How can an antibody grip a surface where a cluster of acidic side chains lies beside a nonpolar patch of helix? Charged groups need partners to repay the water they give up, while nonpolar groups need a close fit. This site on the addiction module toxin RelE, from the Bacteroidota/Chlorobiota group, poses both problems at once.

Target sequence: MKVHLIRKETIQAYTLKNARSKSSFRLWLTAIRFADWQAPEDIQDTFGAADLLGNGSNRVVFDIGGNNYRMICKYAFGEKQVHLFVCWIGTHAAYDKLCKHNEQYTVNLY

Starting antibody Fv: VH: EVQLVESGGGLVQPGGSLRLSCAASGFDKNNYRLHWVRQAPGKGLEWVASINPQFGFASYADSVKGRFTISADTSKNTAYLQMNSLRAEDTAVYYCARRDRSITGRYARGLHYWGQGTLVTVSS VL: DIQMTQSPSSLSASVGDRVTITCRASQSIDYYLAWYQQKPGKAPKLLIYSATTLQSGVPSRFSGSRSGTDFTLTISSLQPEDFATYYCQQTRSGDYTFGQGTKVEIK

This is the structural model for those sequences.
């Protein structure tokens, strides 16, 4: 199924404020445009470092730019397309802070 | 019908280099992540690296980062593991493996297909 | 980094015995767990995925269960072909960490 990202503009705004992230997010956006996912587990076929959080959260964490950035998305698998919602973007260090309080399952900045 | 075949194992001195190959057949080669898993003699299984051949996204275990490089040639249905700066602790049987994407559902992850393995011995 | 602690490291059993092998994850992995069987000189064989789902062609005497971060592989009545080493593997994170293995030997 085709991936429908909500919202690409959220990522673009982050890269304007964090210029070093721009090229890494561009690579991620390219992969999303050509991705073909039937189930959440296919996300890891595309992005091997992706972390499927579980606990009924329907969330995945992407490694962006190696160990530099993290992006939390929520997914919904529909009949014809996958909806992918950007919930949070930050540095690896900010993500580790988030995890100490178990906020990775619930955080929603966007 | 689905097959994975490793090759390129052998004896190499510490600090040396070796390149392993994993030839795949019976797969849709563009959408399937390929994994390398190794097993030292008398020891357990250790995940080493994986690659998505379509996009070239690779992941590595900490034990091999900076020394090993995984790559793929989609035209040849083949993945490669370039191993540099080899150490005695890299001595192992190296397997390539992947999951069956036709098995769907939540949590349906596992390495369904394995090659026969190729032995790498790092010894002076 | 998710660590998988498998126990026991080895056990001896007779044909017909009930055998239980456990794995504990260092953090929640939901149902992202697989079990493998490996015989000497052979590649591992997938037995169970999704913690509890039997792979096609695996005998029904094998079963998997989960309680929180504790996972169990059970062989209800051990057969001669079941003498092997068994591994768990977490499949939640991309580094796919294995347990240390459990060798099941003939008594």
């Amino acid at each position: 199924m085709k991936v429908h990202l909500i919202r690409k503009e959220t990522i673009q705004a982050y890269t304007l404020k964090n210029a070093r992230s721009k090229s890494s997010f561009r690579l991620w956006l390219t992969a999303i445009r050509f991705a073909d996912w039937q189930a959440p587990e296919d996300i890891q076929d595309t992005f091997g470092a992706a972390d499927l959080l579980g606990n009924g959260s329907n969330r995945v964490v992407f490694d962006i730019g190696g160990n530099n950035y993290r992006m939390i998305c929520k997914y919904a698998f529909g009949e014809k397309q996958v909806h992918l919602f950007v919930c949070w973007i930050g540095t690896h260090a900010a993500y580790d802070k988030l995890c100490k309080h178990n906020e990775q399952y619930t955080v929603n900045l966007y | 019908e689905v097959q994975l075949v490793e090759s390129g194992g052998g004896l190499v001195q510490p600090g040396g280099s070796l390149r392993l190959s994993c030839a795949a057949s019976g797969f849709d080669k563009n959408n399937y992540r390929l994994h390398w898993v190794r097993q030292a003699p008398g020891k357990g299984l250790e995940w080493v690296a994986s690659i998505n051949p379509q996009f070239g996204f690779a992941s590595y275990a900490d034990s091999v980062k900076g020394r090993f490089t995984i790559s793929a040639d989609t035209s040849k249905n083949t993945a490669y593991l370039q191993m540099n700066s080899l150490r005695a602790e890299d001595t192992a049987v190296y397997y390539c493996a992947r999951r069956d994407r036709s098995i769907t559902g939540r949590y349906a992850r596992g390495l369904h297909y394995w090659g026969q393995g190729t032995l790498v011995t790092v010894s002076s | 980094d998710i660590q998988m602690t498998q126990s026991p490291s080895s056990l001896s059993a007779s044909v017909g015995d009930r055998v239980t092998i456990t794995c504990r994850a260092s953090q929640s992995i939901d149902y992202y767990l697989a079990w493998y069987q490996q015989k000497p000189g052979k590649a591992p064989k997938l037995l169970i995925y999704s913690a509890t789902t039997l792979q096609s062609g695996v005998p029904s005497r094998f079963s998997g269960s989960r309680s929180g971060t504790d996972f169990t592989l059970t062989i209800s009545s051990l057969q001669p072909e079941d003498f092997a080493t068994y591994y768990c593997q977490q499949t939640r994170s991309g580094d796919y960490t294995f347990g240390q293995g459990t060798k099941v030997e003939i008594k």

Residues are numbered sequentially along each chain, rather than by an antibody convention. All structures and all shifts in binding described here are computed, not measured. Each variant is compared with the parent sequence, meaning the best design up to that point.

## Heavy-chain R99N

What happens when R99, in CDR-H3, becomes a shorter, neutral asparagine?

Result: The change is predicted to be harmless but brings no gain, so the parent sequence stays. The arginine forms salt bridges with target D42 and D45, whereas the asparagine only grazes target Q38, and the antibody adopts a different pose. Heavy-chain R101 pairs with the same aspartates in the parent sequence, which may make R99 dispensable, though the new pose clouds that reading.

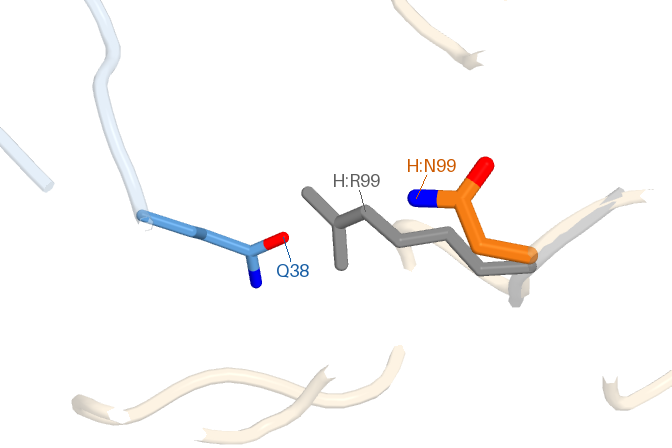
Heavy-chain R99N near target Q38, with the old binder laid onto the new pose, the old side chain gray, the new one orange and target residues blue. Throughout, dashed lines are the polar contacts of just the one model drawn; the discussion ignores those that don't recur across predictions.

## Heavy-chain R109H

How does histidine compare with arginine at position 109 of CDR-H3?

Result: Predicted affinity is far lower, and R109 stays. The arginine lies against target E41 and Q44, hydrogen-bonds to the E41 backbone and to Q44, and forms a salt bridge with D45. With histidine, the model finds no reliable way to seat the antibody. A shorter, mostly uncharged side chain probably lacks both the reach and the attraction for this acidic helix.

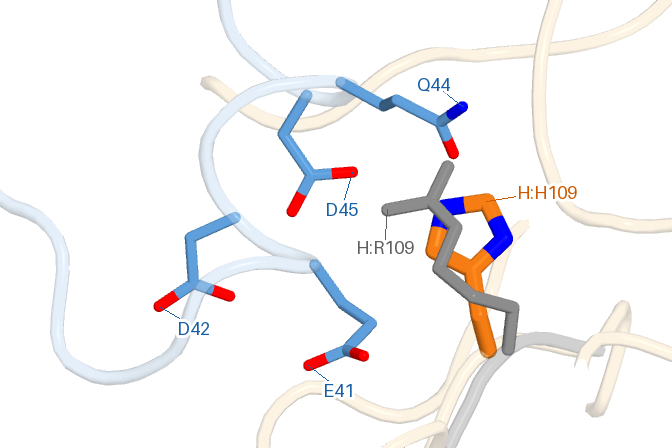
Heavy-chain R109H laid onto the earlier pose, with target E41, D42, Q44 and D45.

## Heavy-chain K29I

In CDR-H1, what follows from exchanging the charged K29 for a branched, nonpolar isoleucine?

Result: The variant ranks far better and becomes the parent sequence. Neither side chain makes steady contact with the target. Elsewhere, heavy-chain N52 stops packing against target T46, and heavy-chain R101 against D45, so the contacts do not explain the gain. Isoleucine may anchor the loop in the antibody's own core, but that is conjecture.

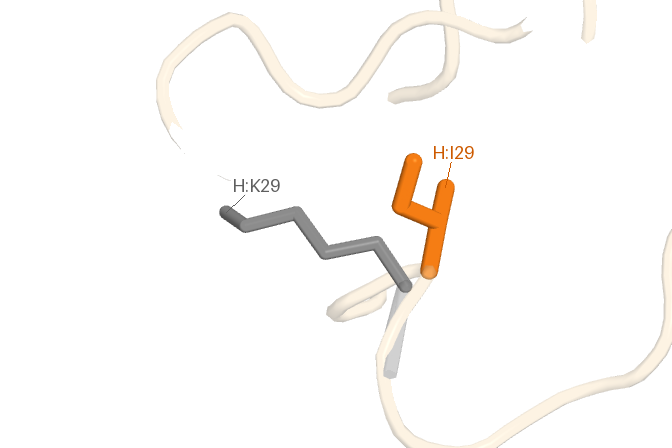
Heavy-chain K29I, with no target residue close enough to draw.

## Light-chain R92Y

Suppose R92, in CDR-L3, becomes an aromatic tyrosine: how does the design fare?

Result: By the model, this variant is much less likely to bind, and it is dropped. The arginine forms a salt bridge with target D51, while its backbone hydrogen-bonds to Q44. The tyrosine variant yields no trustworthy pose. Since tyrosine has the same backbone groups, the missing charge or the bulk of the rigid ring is the likelier cause.

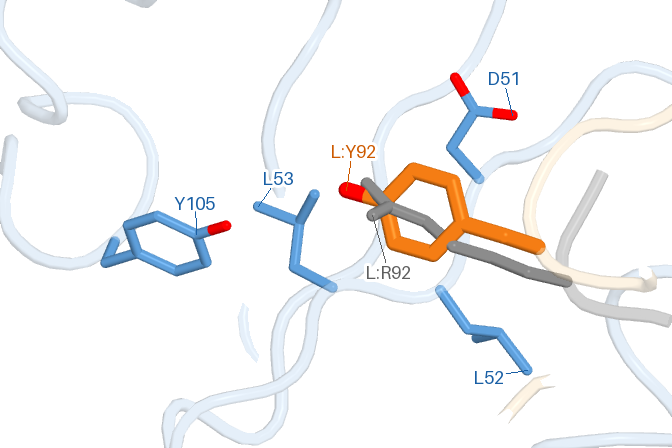
Light-chain R92Y with target D51, L52, L53 and Y105.

## Light-chain T91G

What is the effect of removing the side chain of T91, also in CDR-L3?

Result: The change is expected to help and is carried forward. Threonine and glycine alike only brush target Q44, but heavy-chain R106 now packs against target E41. Glycine frees space and allows more backbone shapes, which may let the neighboring loops settle against the acidic helix. Any such benefit would be indirect.

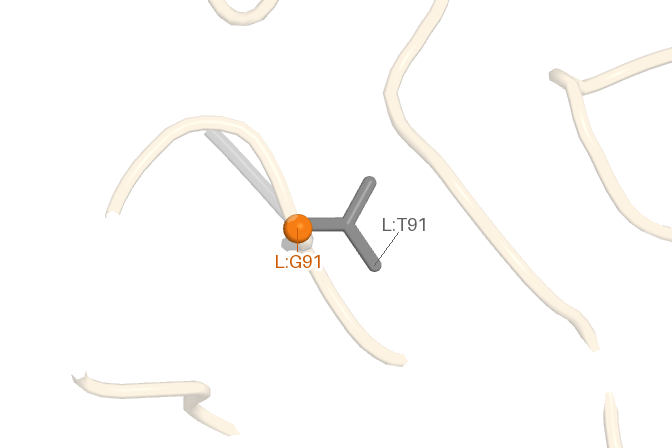
Light-chain T91G, with no target residue near enough to be shown.

## Heavy-chain S59L

What does a larger, nonpolar leucine do in place of S59, in CDR-H2?

Result: Predicted affinity is higher, so L59 joins I29 and light-chain G91 in the parent sequence. Serine hardly reaches target G48 and A49, while leucine packs against G48. A glycine leaves its backbone exposed, offering a surface that a longer nonpolar side chain can plausibly cover.

The polar contacts adjust too. Heavy-chain R33 gains a hydrogen bond to the target Q44 backbone, while heavy-chain R109 gives up its bond to the E41 backbone and its salt bridge with D45.

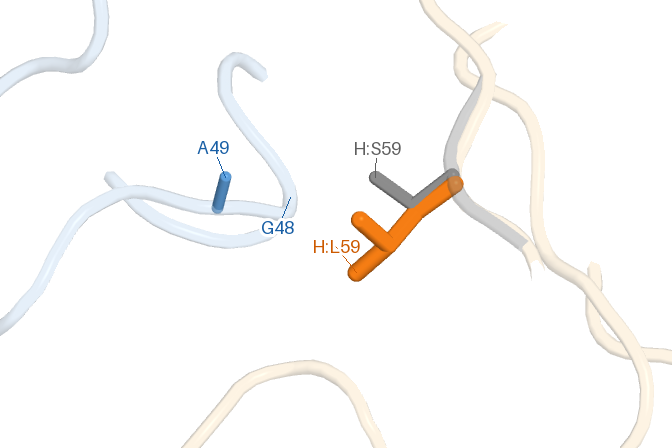
Heavy-chain S59L with target G48 and A49.

## Light-chain Y32H

How do tyrosine and the smaller histidine compare at position 32 of CDR-L1?

Result: Histidine ranks worse, and Y32 is retained. Tyrosine both hydrogen-bonds to target E41 and packs against it, whereas histidine rests on L52 instead. Heavy-chain R106 also loses its packing on target P40 and E41 and its salt bridge with E41.

New contacts do appear, from heavy-chain R99 to the target E41 backbone, light-chain D30 to G54, and light-chain G91 to Q44. They apparently cannot make up for a looser hold on the glutamate side chain, which the longer tyrosine seems better able to reach.

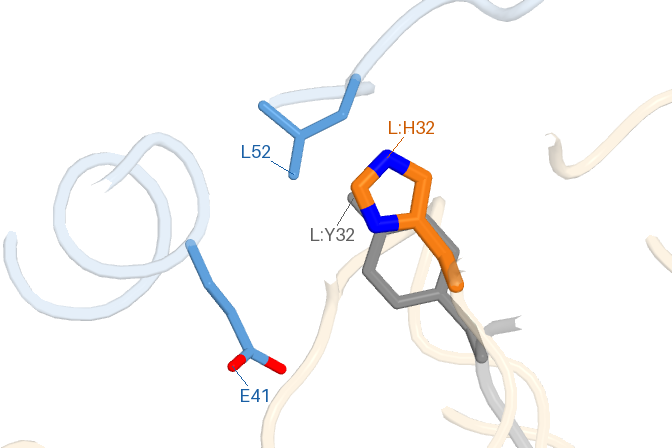
Light-chain Y32H with target E41 and L52.

## Heavy-chain N52T

What if N52, in CDR-H2, becomes threonine, another small polar residue?

Result: This change is predicted to be very harmful and is discarded. Asparagine hydrogen-bonds to the backbone of target D45, and with threonine no dependable pose emerges. Threonine can also donate a hydrogen bond, but it is shorter and branches close to the main chain. Because a backbone partner has little freedom to move, exact reach probably matters more here than polarity alone.

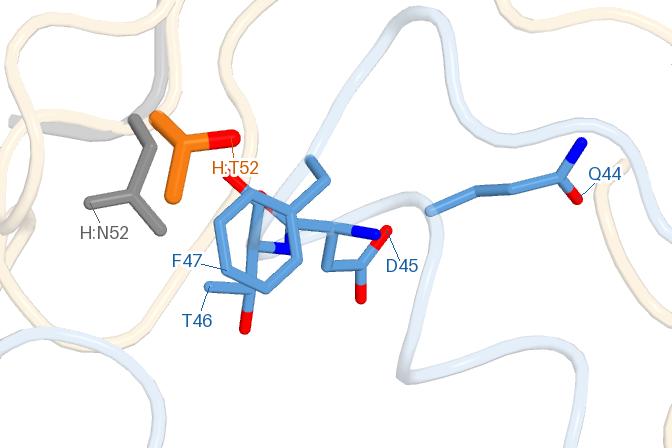
Heavy-chain N52T laid onto the earlier pose, with target Q44, D45, T46 and F47.

## Heavy-chain Q54L

Does it matter whether position 54 of CDR-H2 carries glutamine or leucine?

Result: Predicted affinity is essentially unchanged, and the parent sequence keeps Q54. Either residue only skims target F34. Leucine is chemically suited to an aromatic neighbor, but this position seems too peripheral to bury much of it.

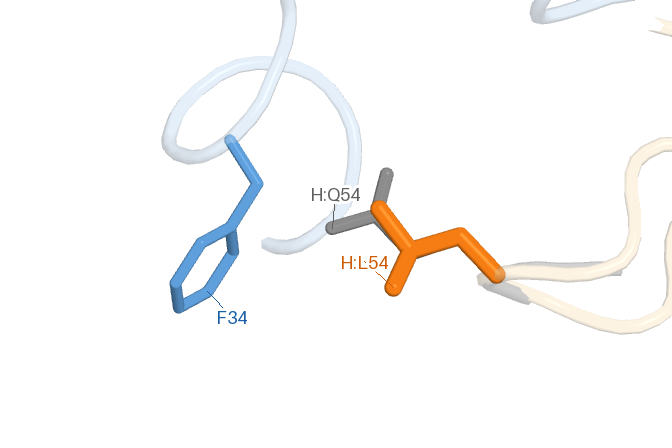
Heavy-chain Q54L with target F34.

## Heavy-chain F57V

Further along CDR-H2, what comes of replacing F57 with the compact valine?

Result: The variant ranks far worse, so F57 stays. The phenylalanine ring packs against target A31 and F47, linking a helix to a nearby loop. With valine, the model cannot place the antibody with confidence. Valine is nonpolar too, but is presumably too short to span that surface.

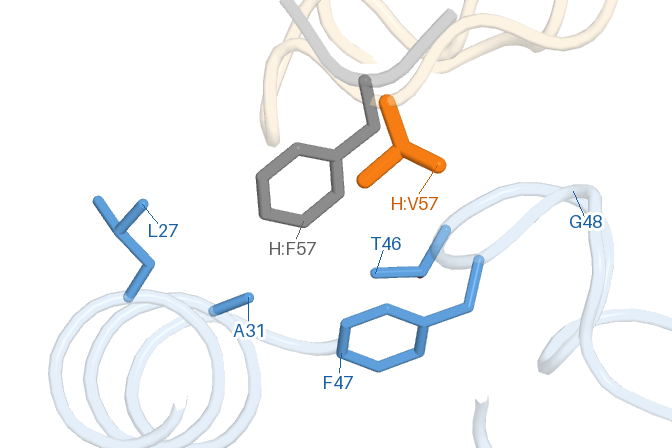
Heavy-chain F57V laid onto the earlier pose, with target L27, A31, T46, F47 and G48.

## Heavy-chain F55Y

What does adding a hydroxyl to the ring of F55, in CDR-H2, do?

Result: It is expected to hurt badly and is not kept. Phenylalanine packs against target T30, A31 and F34. Tyrosine hydrogen-bonds to the A31 backbone, but of those residues it packs only against A31, and the pose shifts.

Losses spread along the heavy chain: the bond from R33 to the target Q44 backbone, the salt bridge from R101 to D45, and the packing of R106 on P40. Accommodating the hydroxyl seems to displace the ring, at a cost the new hydrogen bond cannot repay.

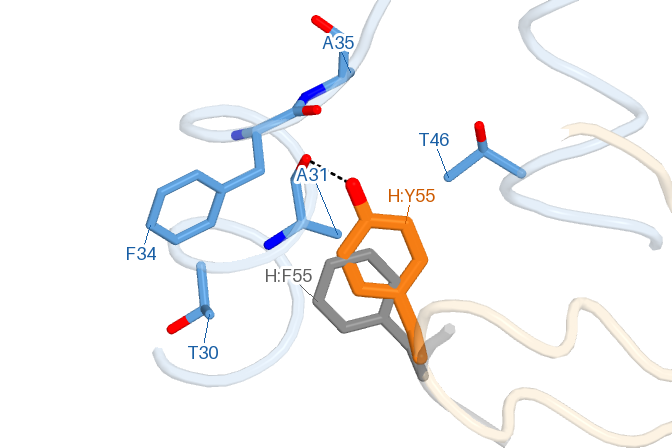
Heavy-chain F55Y with target T30, A31, F34, A35 and T46.

## Light-chain S93N

How does the design respond when S93, in CDR-L3, grows into asparagine?

Result: The variant is less likely to bind, by the model, and S93 remains. Serine makes only glancing contact with target Q44, and asparagine is just as marginal near G48 and A49. These slight contacts do not account for the decline.

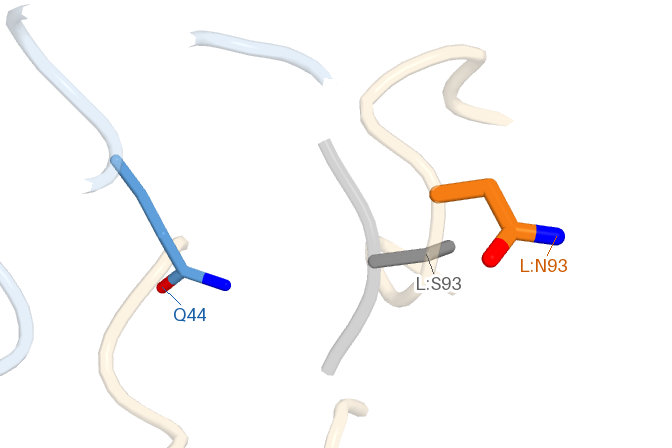
Light-chain S93N with target Q44.

## Heavy-chain F55M

Back in CDR-H2, how does a flexible, nonpolar methionine perform in place of F55?

Result: Predicted affinity is much lower, and the parent sequence is unchanged. The packing of phenylalanine on target T30, A31 and F34 gives way to a complex with no convincing pose. Taken with F55Y, this suggests that the helix face needs a flat, rigid ring without a polar tip. Neither aromatic nor nonpolar character alone appears sufficient.

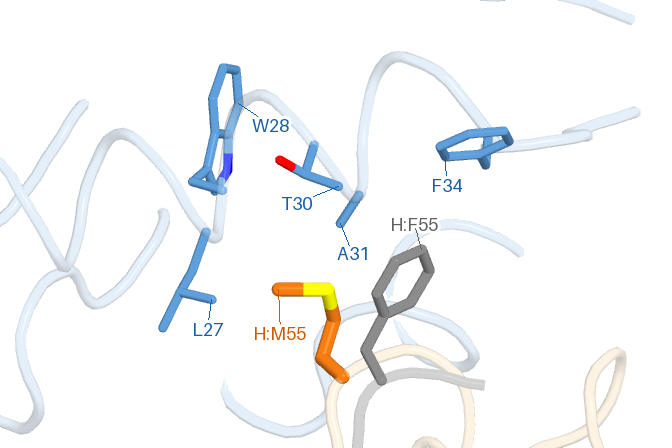
Heavy-chain F55M laid onto the earlier pose, with target L27, W28, T30, A31 and F34.

## Heavy-chain R106V

What happens when R106, in CDR-H3, becomes a short, uncharged valine?

Result: The variant ranks about level with the parent sequence, which is retained. Arginine packs against target P40 and E41 and forms a salt bridge with E41, whereas valine packs against L52.

On the heavy chain, N52 gains packing on target D45, F57 gains packing on T46, and Q54 bonds to the F34 backbone. Meanwhile R33 loses its bond to the target Q44 backbone, R101 its salt bridge with D45, and Y107 its backbone bond to E41. The gains and losses appear to balance.

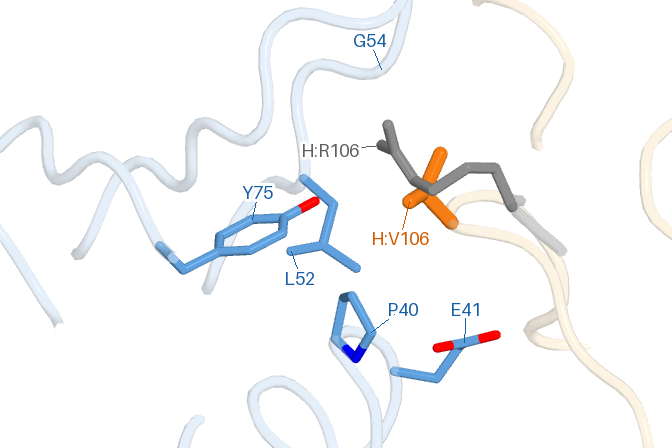
Heavy-chain R106V, with the old binder laid onto the new pose, and target P40, E41, L52, G54 and Y75.

## Heavy-chain R109K

How does lysine, another basic residue, compare with R109 in CDR-H3?

Result: The swap is predicted to be harmless, and with no gain it is not adopted. Lysine preserves the packing on target E41 and the hydrogen bond to Q44, although packing on Q44 is lost, as is the bond from heavy-chain R33 to the Q44 backbone. Set beside R109H, tried on an earlier parent sequence, this suggests that length and positive charge matter more than arginine's particular head group.

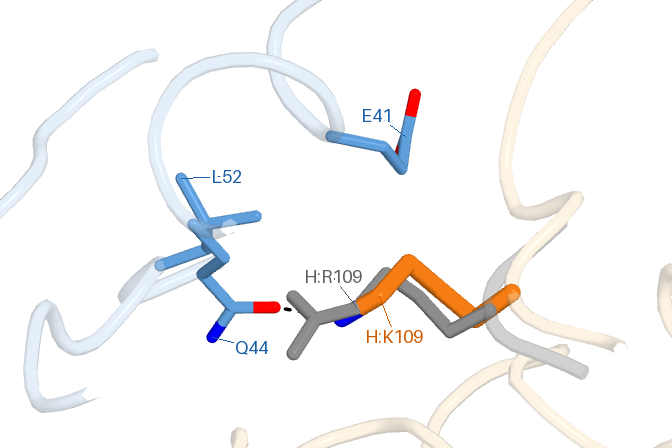
Heavy-chain R109K with target E41, Q44 and L52.

## What this target wants from a binder

The best design combines heavy-chain K29I and S59L with light-chain T91G. It ranks far better than the start, and its interface is predicted with confidence.

Final sequence: VH: EVQLVESGGGLVQPGGSLRLSCAASGFDINNYRLHWVRQAPGKGLEWVASINPQFGFALYADSVKGRFTISADTSKNTAYLQMNSLRAEDTAVYYCARRDRSITGRYARGLHYWGQGTLVTVSS VL: DIQMTQSPSSLSASVGDRVTITCRASQSIDYYLAWYQQKPGKAPKLLIYSATTLQSGVPSRFSGSRSGTDFTLTISSLQPEDFATYYCQQGRSGDYTFGQGTKVEIK

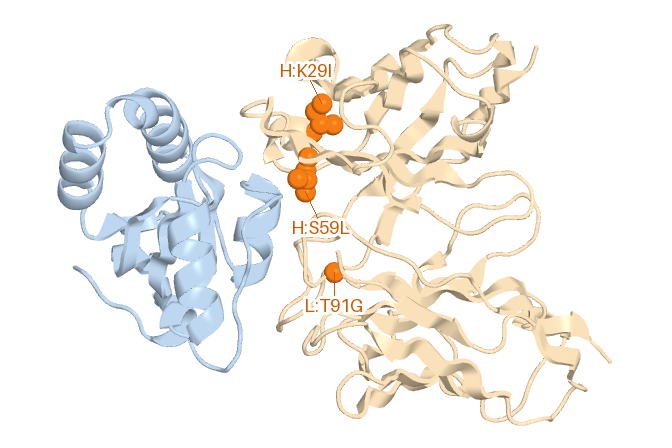
The whole final complex, with the target pale blue, the binder pale orange and the side chains that differ from the start as orange spheres.

For the acidic surface, the predictions favor a long, basic side chain at heavy-chain 109 beside target E41 and Q44, arginine at light-chain 92 against D51, and tyrosine at light-chain 32 against E41. Heavy-chain R99 and R106 each appear replaceable despite their salt bridges. Heavy-chain R33 and R101 also contact this region, though neither is varied here.

For the nonpolar patch at target T30, A31, F34 and F47, the predictions favor phenylalanine at both heavy-chain 55 and 57. Nearby, they favor heavy-chain N52 to reach the D45 backbone and L59 to cover G48. With little or no direct contact, heavy-chain I29 and light-chain G91 are also preferred, as is serine over asparagine at light-chain 93.

The changes to avoid, by the model, are shortening the side chains at heavy-chain 52 and 57 or light-chain 32, putting a hydroxyl or a flexible chain at heavy-chain 55, and trading the charge at heavy-chain 109 or light-chain 92 for a ring.